Scientist: How does a nanobody grip a surface where aromatic and aliphatic side chains lie among positive charges and exposed backbone? That is the problem at this site on a bacterial YcfA family protein.

The target is: MPKIPSMSSTELVKLLVKSGAFFVRQGKTDHAIYARIVDGRRYSAPVQMGKKSLNPVYCKRIFRQLKLTDSEIEDVLT

The starting nanobody is: QVQLVESGGGLVQAGGSLRLSCAASGFLPGRLQIGWYRQAPGKQRELVAAISSGGRINYADFVEGRFTISRGNAKNTVYLQMNSLSVEDTAVYYCATLIVPRDGLAEIYWGQGTQVTVSS

The predicted pose of the binder on its target:
């Protein structure tokens, strides 16, 4: 299990795009919808924007909704 | 400042084609994605096609191979070739870019939009 740090919304978005995710649309309030294609299927997650710090549990949830593996999480964090 | 100017919209009959262009100025480091979005009446603005900084291209499912996104290498220009248009493609089309400014937050910058109207 990779150790996921706390990070800003901006840092999380950088990692998501590095993993192959892309911005789809603006969601409700301050959420932006990102999607990722894995094995030909599209998965999406609402990412809270404008936050200076997102806790590790939240970040892990977003990675899992977008189907990042432990190896992929390690790759984007390095 | 980033500025995005769309062109190429207009009225076209069903089955026809249009080519949209987007000129981006104010070239900033940290551009993660650039692409095309559309907003039909009463609907949310949603992805049509995007190119990520690594060159990865993504299309919305409704595109079904009819549209092609491309970049002009030397001009910070992005194109959307739209073929086999139908009435359901009627919308305002926006160019947009996802940028991380040097010491700012990741943000989406939008152009003013160009109207595409497909008549049956």
């Amino acid at each position: 299990m990779p150790k996921i740090p706390s990070m800003s919304s901006t840092e999380l978005v950088k990692l998501l795009v590095k993993s192959g995710a892309f911005f789809v649309r603006q969601g409700k309030t301050d959420h932006a919808i990102y999607a990722r294609i894995v094995d030909g299927r599209r998965y999406s997650a609402p990412v809270q924007m404008g936050k200076k710090s997102l806790n590790p549990v939240y970040c892990k949830r977003i990675f899992r909704q977008l189907k990042l593996t432990d190896s992929e999480i390690e790759d984007v964090l390095t | 400042q980033v500025q995005l100017v769309e062109s190429g919209g207009g009225l076209v009959q069903a089955g026809g084609s249009l080519r949209l262009s987007c000129a981006a100025s104010g070239f900033l480091p940290g551009r993660l994605q650039i692409g095309w979005y559309r907003q039909a009446p009463g609907k949310q603005r949603e992805l049509v096609a995007a190119i990520s900084s690594g060159g990865r291209i993504n299309y919305a499912d409704f595109v079904e191979g009819r549209f092609t996104i491309s970049r002009g290498n030397a001009k910070n220009t992005v194109y959307l070739q739209m073929n086999s248009l139908s009435v359901e493609d009627t919308a305002v089309y926006y160019c947009a870019t996802l940028i991380v400014p040097r010491d700012g937050l990741a943000e989406i910058y939008w152009g003013q939009g160009t109207q595409v109207t497909v008549s049956s």

Colleague: Every structure and binding effect discussed here is a computational prediction, not a measurement. Numbering runs sequentially along each chain, without an antibody scheme. The site spans a target helix bearing Thr10, Val13, Lys14 and Val17, and strands bearing Phe22, Phe23, Val24 and Tyr34. The binder meets it with its CDR loops and with framework residues, including Tyr37 and Trp110 against target Phe23.

Scientist: True or false: the binder substitution p.Ile34Met strengthens binding to the target.

Colleague: False; predicted binding gets weaker. This CDR1 position makes no lasting target contact with either side chain, but neighbouring Gln33 loses its packing against target Phe23. The effect may be indirect, and the starting design remains the running best.

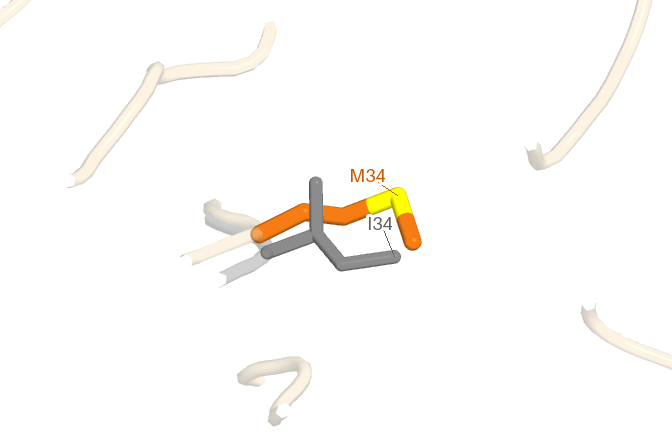
The p.Ile34Met site, with the old side chain gray and the new one orange; target residues, otherwise blue, are too distant to draw. Throughout, dashed lines are the polar contacts of just the one model drawn; the text follows the consensus of the predictions, so the two can differ.

Scientist: State whether p.Arg31Leu is favourable or unfavourable for binding.

Colleague: Favourable, by prediction, and it becomes the running best. A positive CDR1 side chain gives way to a hydrophobic one, yet neither steadily touches the target, so the contacts do not explain the gain.

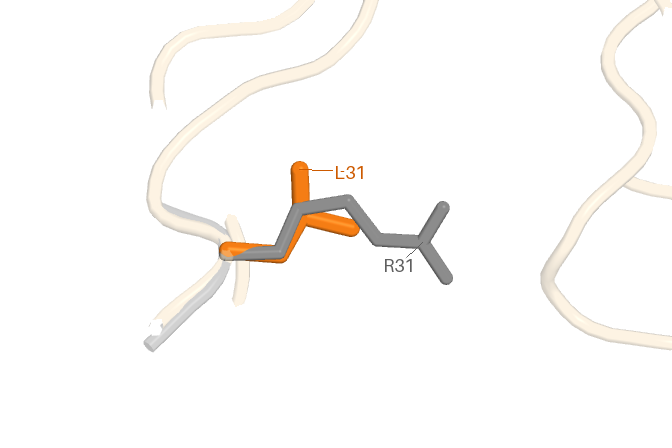
The p.Arg31Leu site, with no target residue near enough to draw.

Scientist: Would the p.Ala106Gln variant outcompete the running best for the target?

Colleague: No, it is predicted to lose badly. In CDR3, Ala106 rests against target Thr10 and hydrogen-bonds to it through the binder backbone. Glutamine instead hydrogen-bonds to target Tyr34 and touches Met49, apparently a poor exchange for the hold on Thr10.

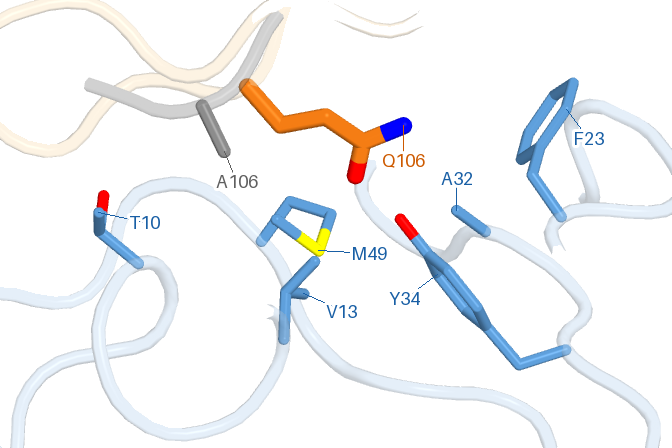
The p.Ala106Gln substitution among target Thr10, Tyr34 and Met49.

Scientist: True or false: p.Leu98Ile/p.Ala106Lys strengthens binding.

Colleague: False; modelled binding weakens. CDR3 residue 98 switches from target Tyr34 to Phe23, and Lys106 leaves Thr10 without finding a steady partner. Binder Pro101 and Glu107 pick up target Thr10 and Met49 respectively, while binder Leu32 loses Val17. This suggests a rearranged loop, though either substitution could be responsible.

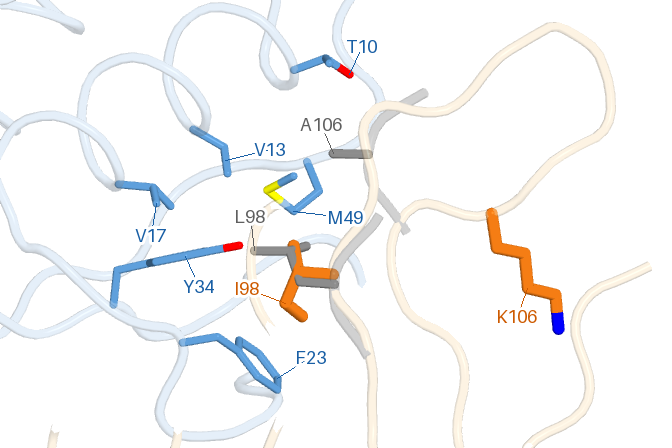
The p.Leu98Ile/p.Ala106Lys pair with target Thr10, Val17, Phe23, Tyr34 and Met49.

Scientist: Is p.Val100Lys/p.Ala106Ser favourable or unfavourable?

Colleague: Strongly unfavourable in the prediction. Val100 in CDR3 lies against target Thr10 and Lys14; lysine keeps the Thr10 contact but brings its positive charge close to Lys14. Ser106 retains the backbone hydrogen bond without the packing, and binder Leu32 comes off target Lys14 and Val17. Charge repulsion is a plausible cause, but this round does not isolate it.

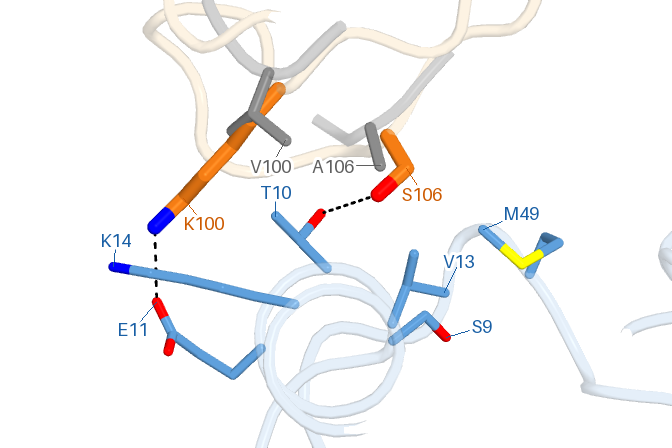
The p.Val100Lys/p.Ala106Ser pair with target Thr10, Val13 and Lys14.

Scientist: Would p.Gln33Glu/p.Arg102Pro outcompete the running best?

Colleague: No, it would be expected to lose. In the running best, Gln33 of CDR1 touches target Phe22 and Phe23 and hydrogen-bonds to the Phe23 backbone. Glutamate keeps all but the Phe23 packing. Residue 102 in CDR3 has no stable contact either way. A charge beside aromatic rings may be costly, or proline may constrain the loop awkwardly.

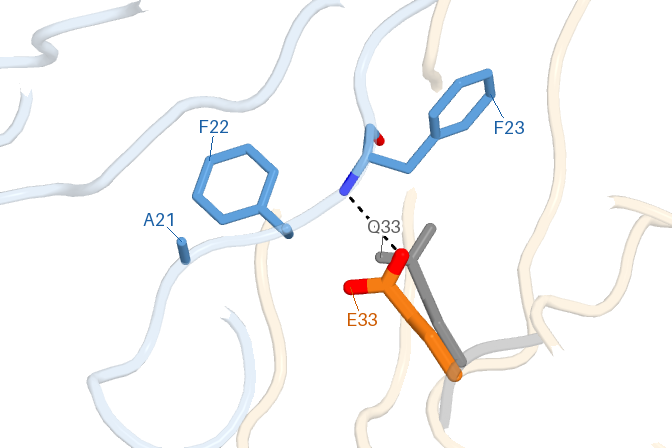
The p.Gln33Glu substitution beside target Ala21, Phe22 and Phe23.

Scientist: True or false: p.Leu98Met/p.Ala106Asp strengthens binding.

Colleague: False; predicted binding is far weaker. Leu98 and Ala106 normally meet target Tyr34 and Thr10, but this variant has no reliable modelled placement, so its contacts are unknown. Stripping water from aspartate in a largely nonpolar spot could be expensive, though that is only an inference.

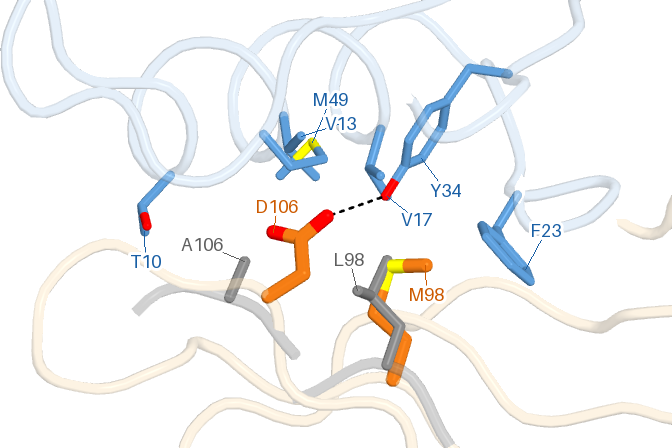
The p.Leu98Met/p.Ala106Asp pair with target Thr10, Val13, Phe23 and Tyr34.

Scientist: State whether p.Ala106Leu/p.Ile108Met is favourable or unfavourable.

Colleague: Neither; it looks neutral in the prediction and is not kept. Leu106 preserves the bond and packing to target Thr10 and also reaches Val13. In CDR3, Met108 lies against target Phe23 as isoleucine does, while binder Gln33 loses its packing there. A gain and a loss may be cancelling.

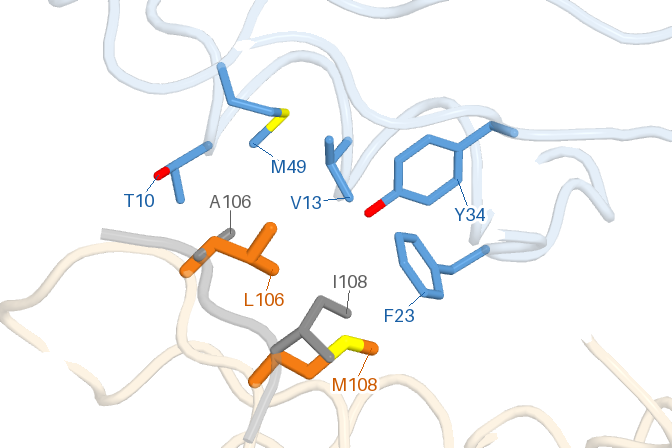
The p.Ala106Leu/p.Ile108Met pair with target Thr10, Val13 and Phe23.

Scientist: Would p.Ile34Met, now alongside Leu31, outcompete the running best?

Colleague: Plausibly not; they are predicted to be evenly matched, so the running best stands. Residue 34 still has no steady target partner. Binder Gln33 and Leu47 lose packing against target Phe23 and Val24 respectively, and binder Gln44 loses its hydrogen bond to Arg25, with no evident net cost.

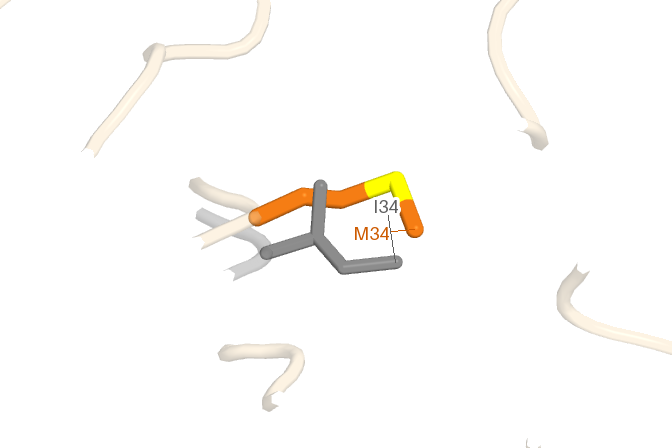
The p.Ile34Met site, with no target residue within drawing distance.

Scientist: True or false: p.Val100Leu/p.Ala106Trp strengthens binding.

Colleague: False; computed binding falls sharply. Val100 and Ala106 both sit against target Thr10, and both replacements are larger. Crowding at the helix is a reasonable guess, but the modelled complex is too uncertain to show it.

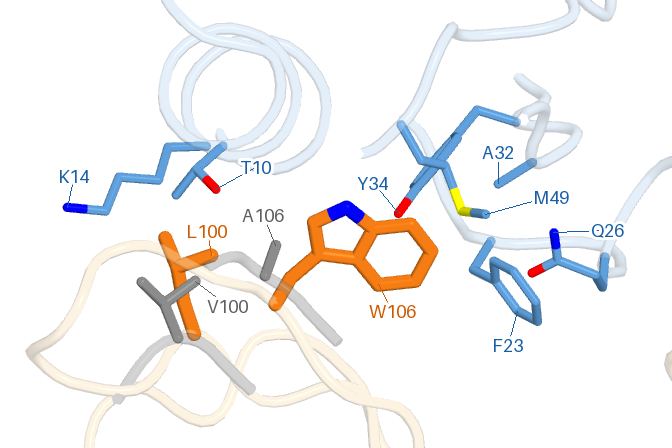
The p.Val100Leu/p.Ala106Trp pair with target Thr10, Lys14, Tyr34 and Met49.

Scientist: Is p.Leu98Trp/p.Leu105Tyr favourable or unfavourable?

Colleague: Very unfavourable, as modelled. Leu98 contacts target Tyr34, whereas Leu105, also in CDR3, only grazes Thr10. With aromatic rings at both positions, no trustworthy binding arrangement emerges. Tryptophan may be too bulky at 98, but the tyrosine could also contribute.

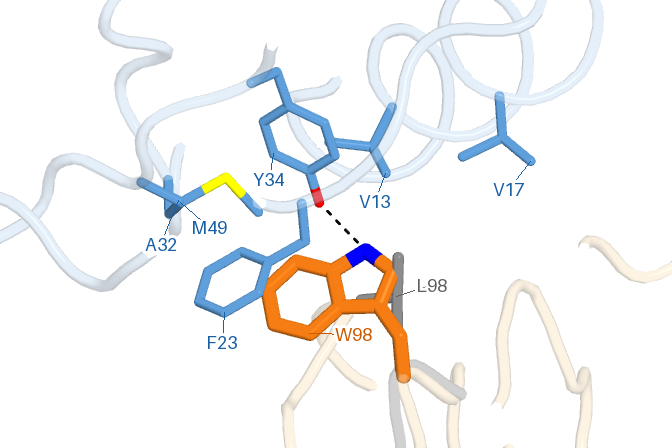
The p.Leu98Trp substitution among target Val13, Val17, Phe23 and Tyr34.

Scientist: Would p.Leu32Ile/p.Ile108Met outcompete the running best?

Colleague: No, the prediction has it losing by a wide margin. Leu32 in CDR1 spans target Lys14 and Val17, while isoleucine reaches only Val17. Met108 stays against target Phe23, but binder Gln33 and Leu47 lose their packing with Phe23 and Val24. Since p.Ile108Met also occurs in a neutral pair, suspicion falls on isoleucine's branching near the backbone at 32, without proof.

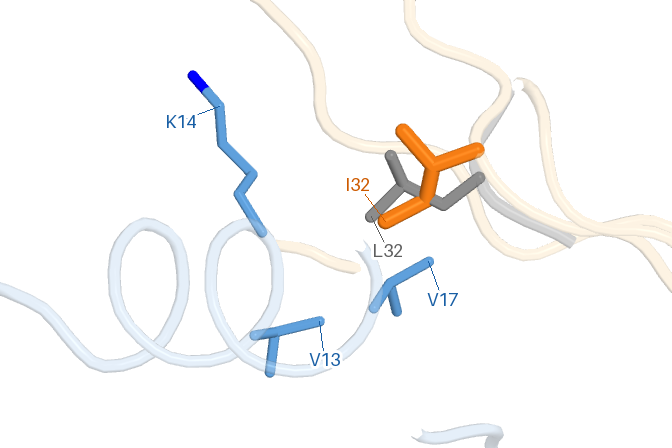
The p.Leu32Ile substitution beside target Val13, Lys14 and Val17.

Scientist: True or false: p.Leu32Phe/p.Leu105Trp strengthens binding.

Colleague: False; binding is expected to weaken. Phe32 still covers target Lys14 and Val17, and Trp105 trades a glancing contact with Thr10 for packing against target Gly50, Lys51 and Lys52. Meanwhile, binder Val100 loses Thr10. Perhaps the new contacts draw CDR3 out of position, though the phenylalanine may share the blame.

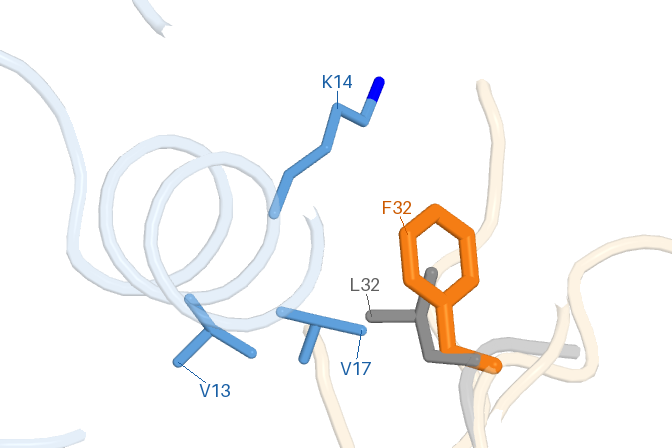
The p.Leu32Phe substitution beside target Val13, Lys14 and Val17.

Scientist: State whether p.Ala106Asn is favourable or unfavourable.

Colleague: Strongly unfavourable, by prediction. Asparagine keeps alanine's hold on target Thr10 and adds Val13 and Met49. Binder Gly104 gains a backbone hydrogen bond to Thr10, while Gln44 loses its bond to target Arg25. These contacts hardly explain so large a drop. One possibility is that a polar amide gives up water only to face hydrophobic neighbours.

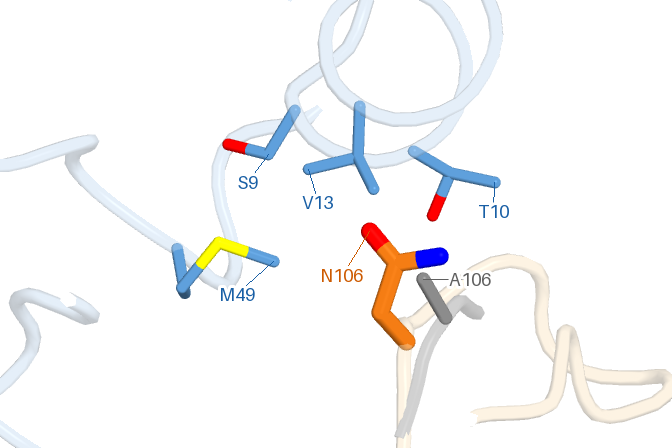
The p.Ala106Asn substitution among target Ser9, Thr10, Val13 and Met49.

Scientist: Would p.Ile34Met/p.Arg56Ile outcompete the running best?

Colleague: Yes, it is predicted to, and both substitutions join Leu31 in the running best. In CDR2, Ile56 rests on the target loop at Gly20, as arginine does, and nearby binder Asn58 gains a hydrogen bond to the Gly20 backbone. Met34 makes no steady contact, and the losses at binder Gln33, Gln44 and Leu47 recur. Because p.Ile34Met alone looks neutral in this background, the gain points to Ile56, whose compact side chain may let CDR2 settle better.

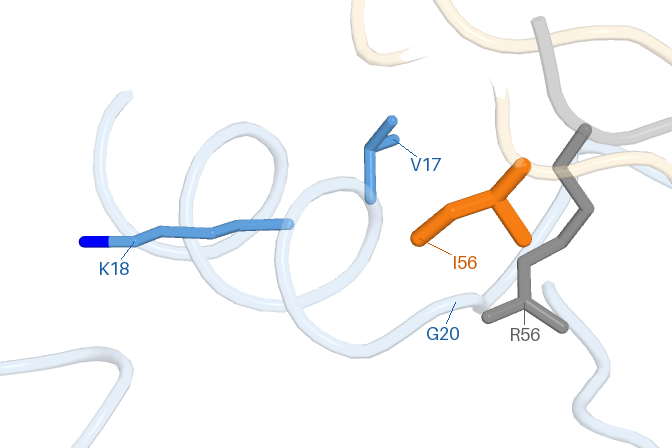
The p.Arg56Ile substitution beside target Val17, Lys18 and Gly20.

Scientist: True or false: p.Ala106Val/p.Glu107Arg strengthens binding.

Colleague: True, predicted binding improves, and both are carried forward. Val106 keeps the backbone bond and packing to target Thr10 and adds Val13 and Met49. These are the neighbours asparagine reaches, but valine offers them a nonpolar surface. Residue 107 reverses charge without a lasting contact before or after, so although valine offers the visible explanation, the credit belongs to the pair.

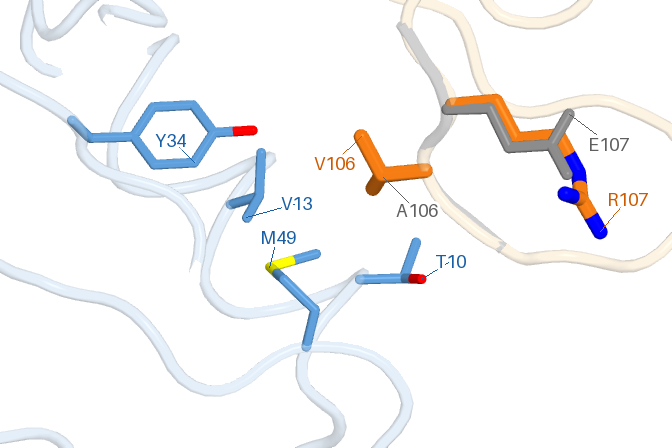
The p.Ala106Val/p.Glu107Arg pair with target Thr10, Val13, Tyr34 and Met49.

Scientist: Is p.Gln33Leu favourable or unfavourable?

Colleague: Neither; computed binding is about the same, and Gln33 stays. Leucine still touches target Phe22, but its side chain cannot hydrogen-bond to the Phe23 backbone. Binder Tyr37 also loses target Val24, and Val106 loses Met49. Leucine's easier burial may offset those losses.

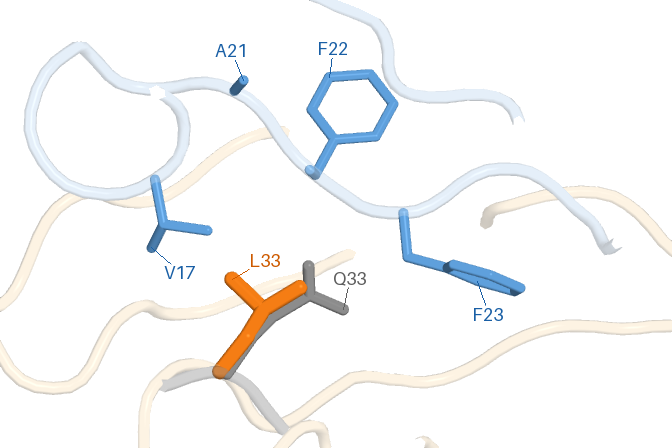
The p.Gln33Leu substitution among target Val17, Ala21, Phe22 and Phe23.

Scientist: Which variant ranks highest overall?

Colleague: The one carrying p.Arg31Leu/p.Ile34Met/p.Arg56Ile/p.Ala106Val/p.Glu107Arg. Its predicted binding is far better than that of the start, and its interface is modelled with confidence.

Its sequence is: QVQLVESGGGLVQAGGSLRLSCAASGFLPGLLQMGWYRQAPGKQRELVAAISSGGIINYADFVEGRFTISRGNAKNTVYLQMNSLSVEDTAVYYCATLIVPRDGLVRIYWGQGTQVTVSS

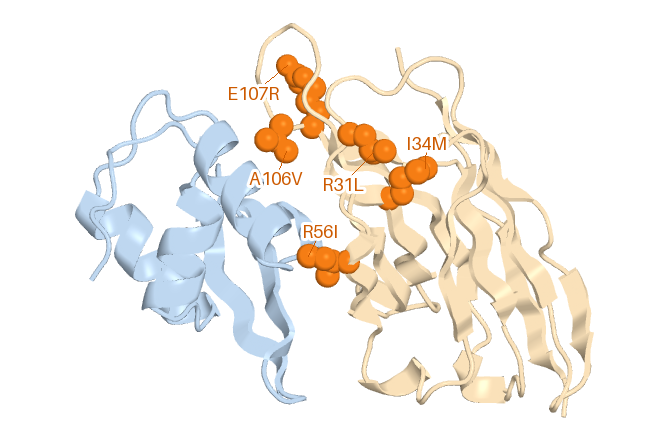
The whole final complex, with the target pale blue, the binder pale orange and side chains that differ from the start as orange spheres.

Scientist: What does this target want from a binder?

Colleague: Along the target helix, the predictions favour modest aliphatic side chains: binder Leu32 against Lys14, Val100 against Thr10, and Val106 among Thr10, Val13 and Met49, with the backbones of binder residues 104 and 106 bonded to Thr10. On the strands, they keep binder Tyr37, Leu98, Ile108 and Trp110 around target Phe23, whose backbone bonds to Tyr37 and Gln33, although leucine is tolerated at 33. Beside target Gly20 they favour hydrophobic Ile56 with hydrogen-bonding Asn58, and away from direct contact they prefer leucine to arginine at 31.

The clearest thing to avoid is a polar amide at binder position 106. Variants with charge or serine there, lysine at 100 near target Lys14, a replacement for Leu32, or large aromatics in CDR3 also fare poorly, though that evidence comes from paired substitutions. Extra contacts alone do not improve predicted binding; the side chain making them also needs the size and polarity to suit its neighbours.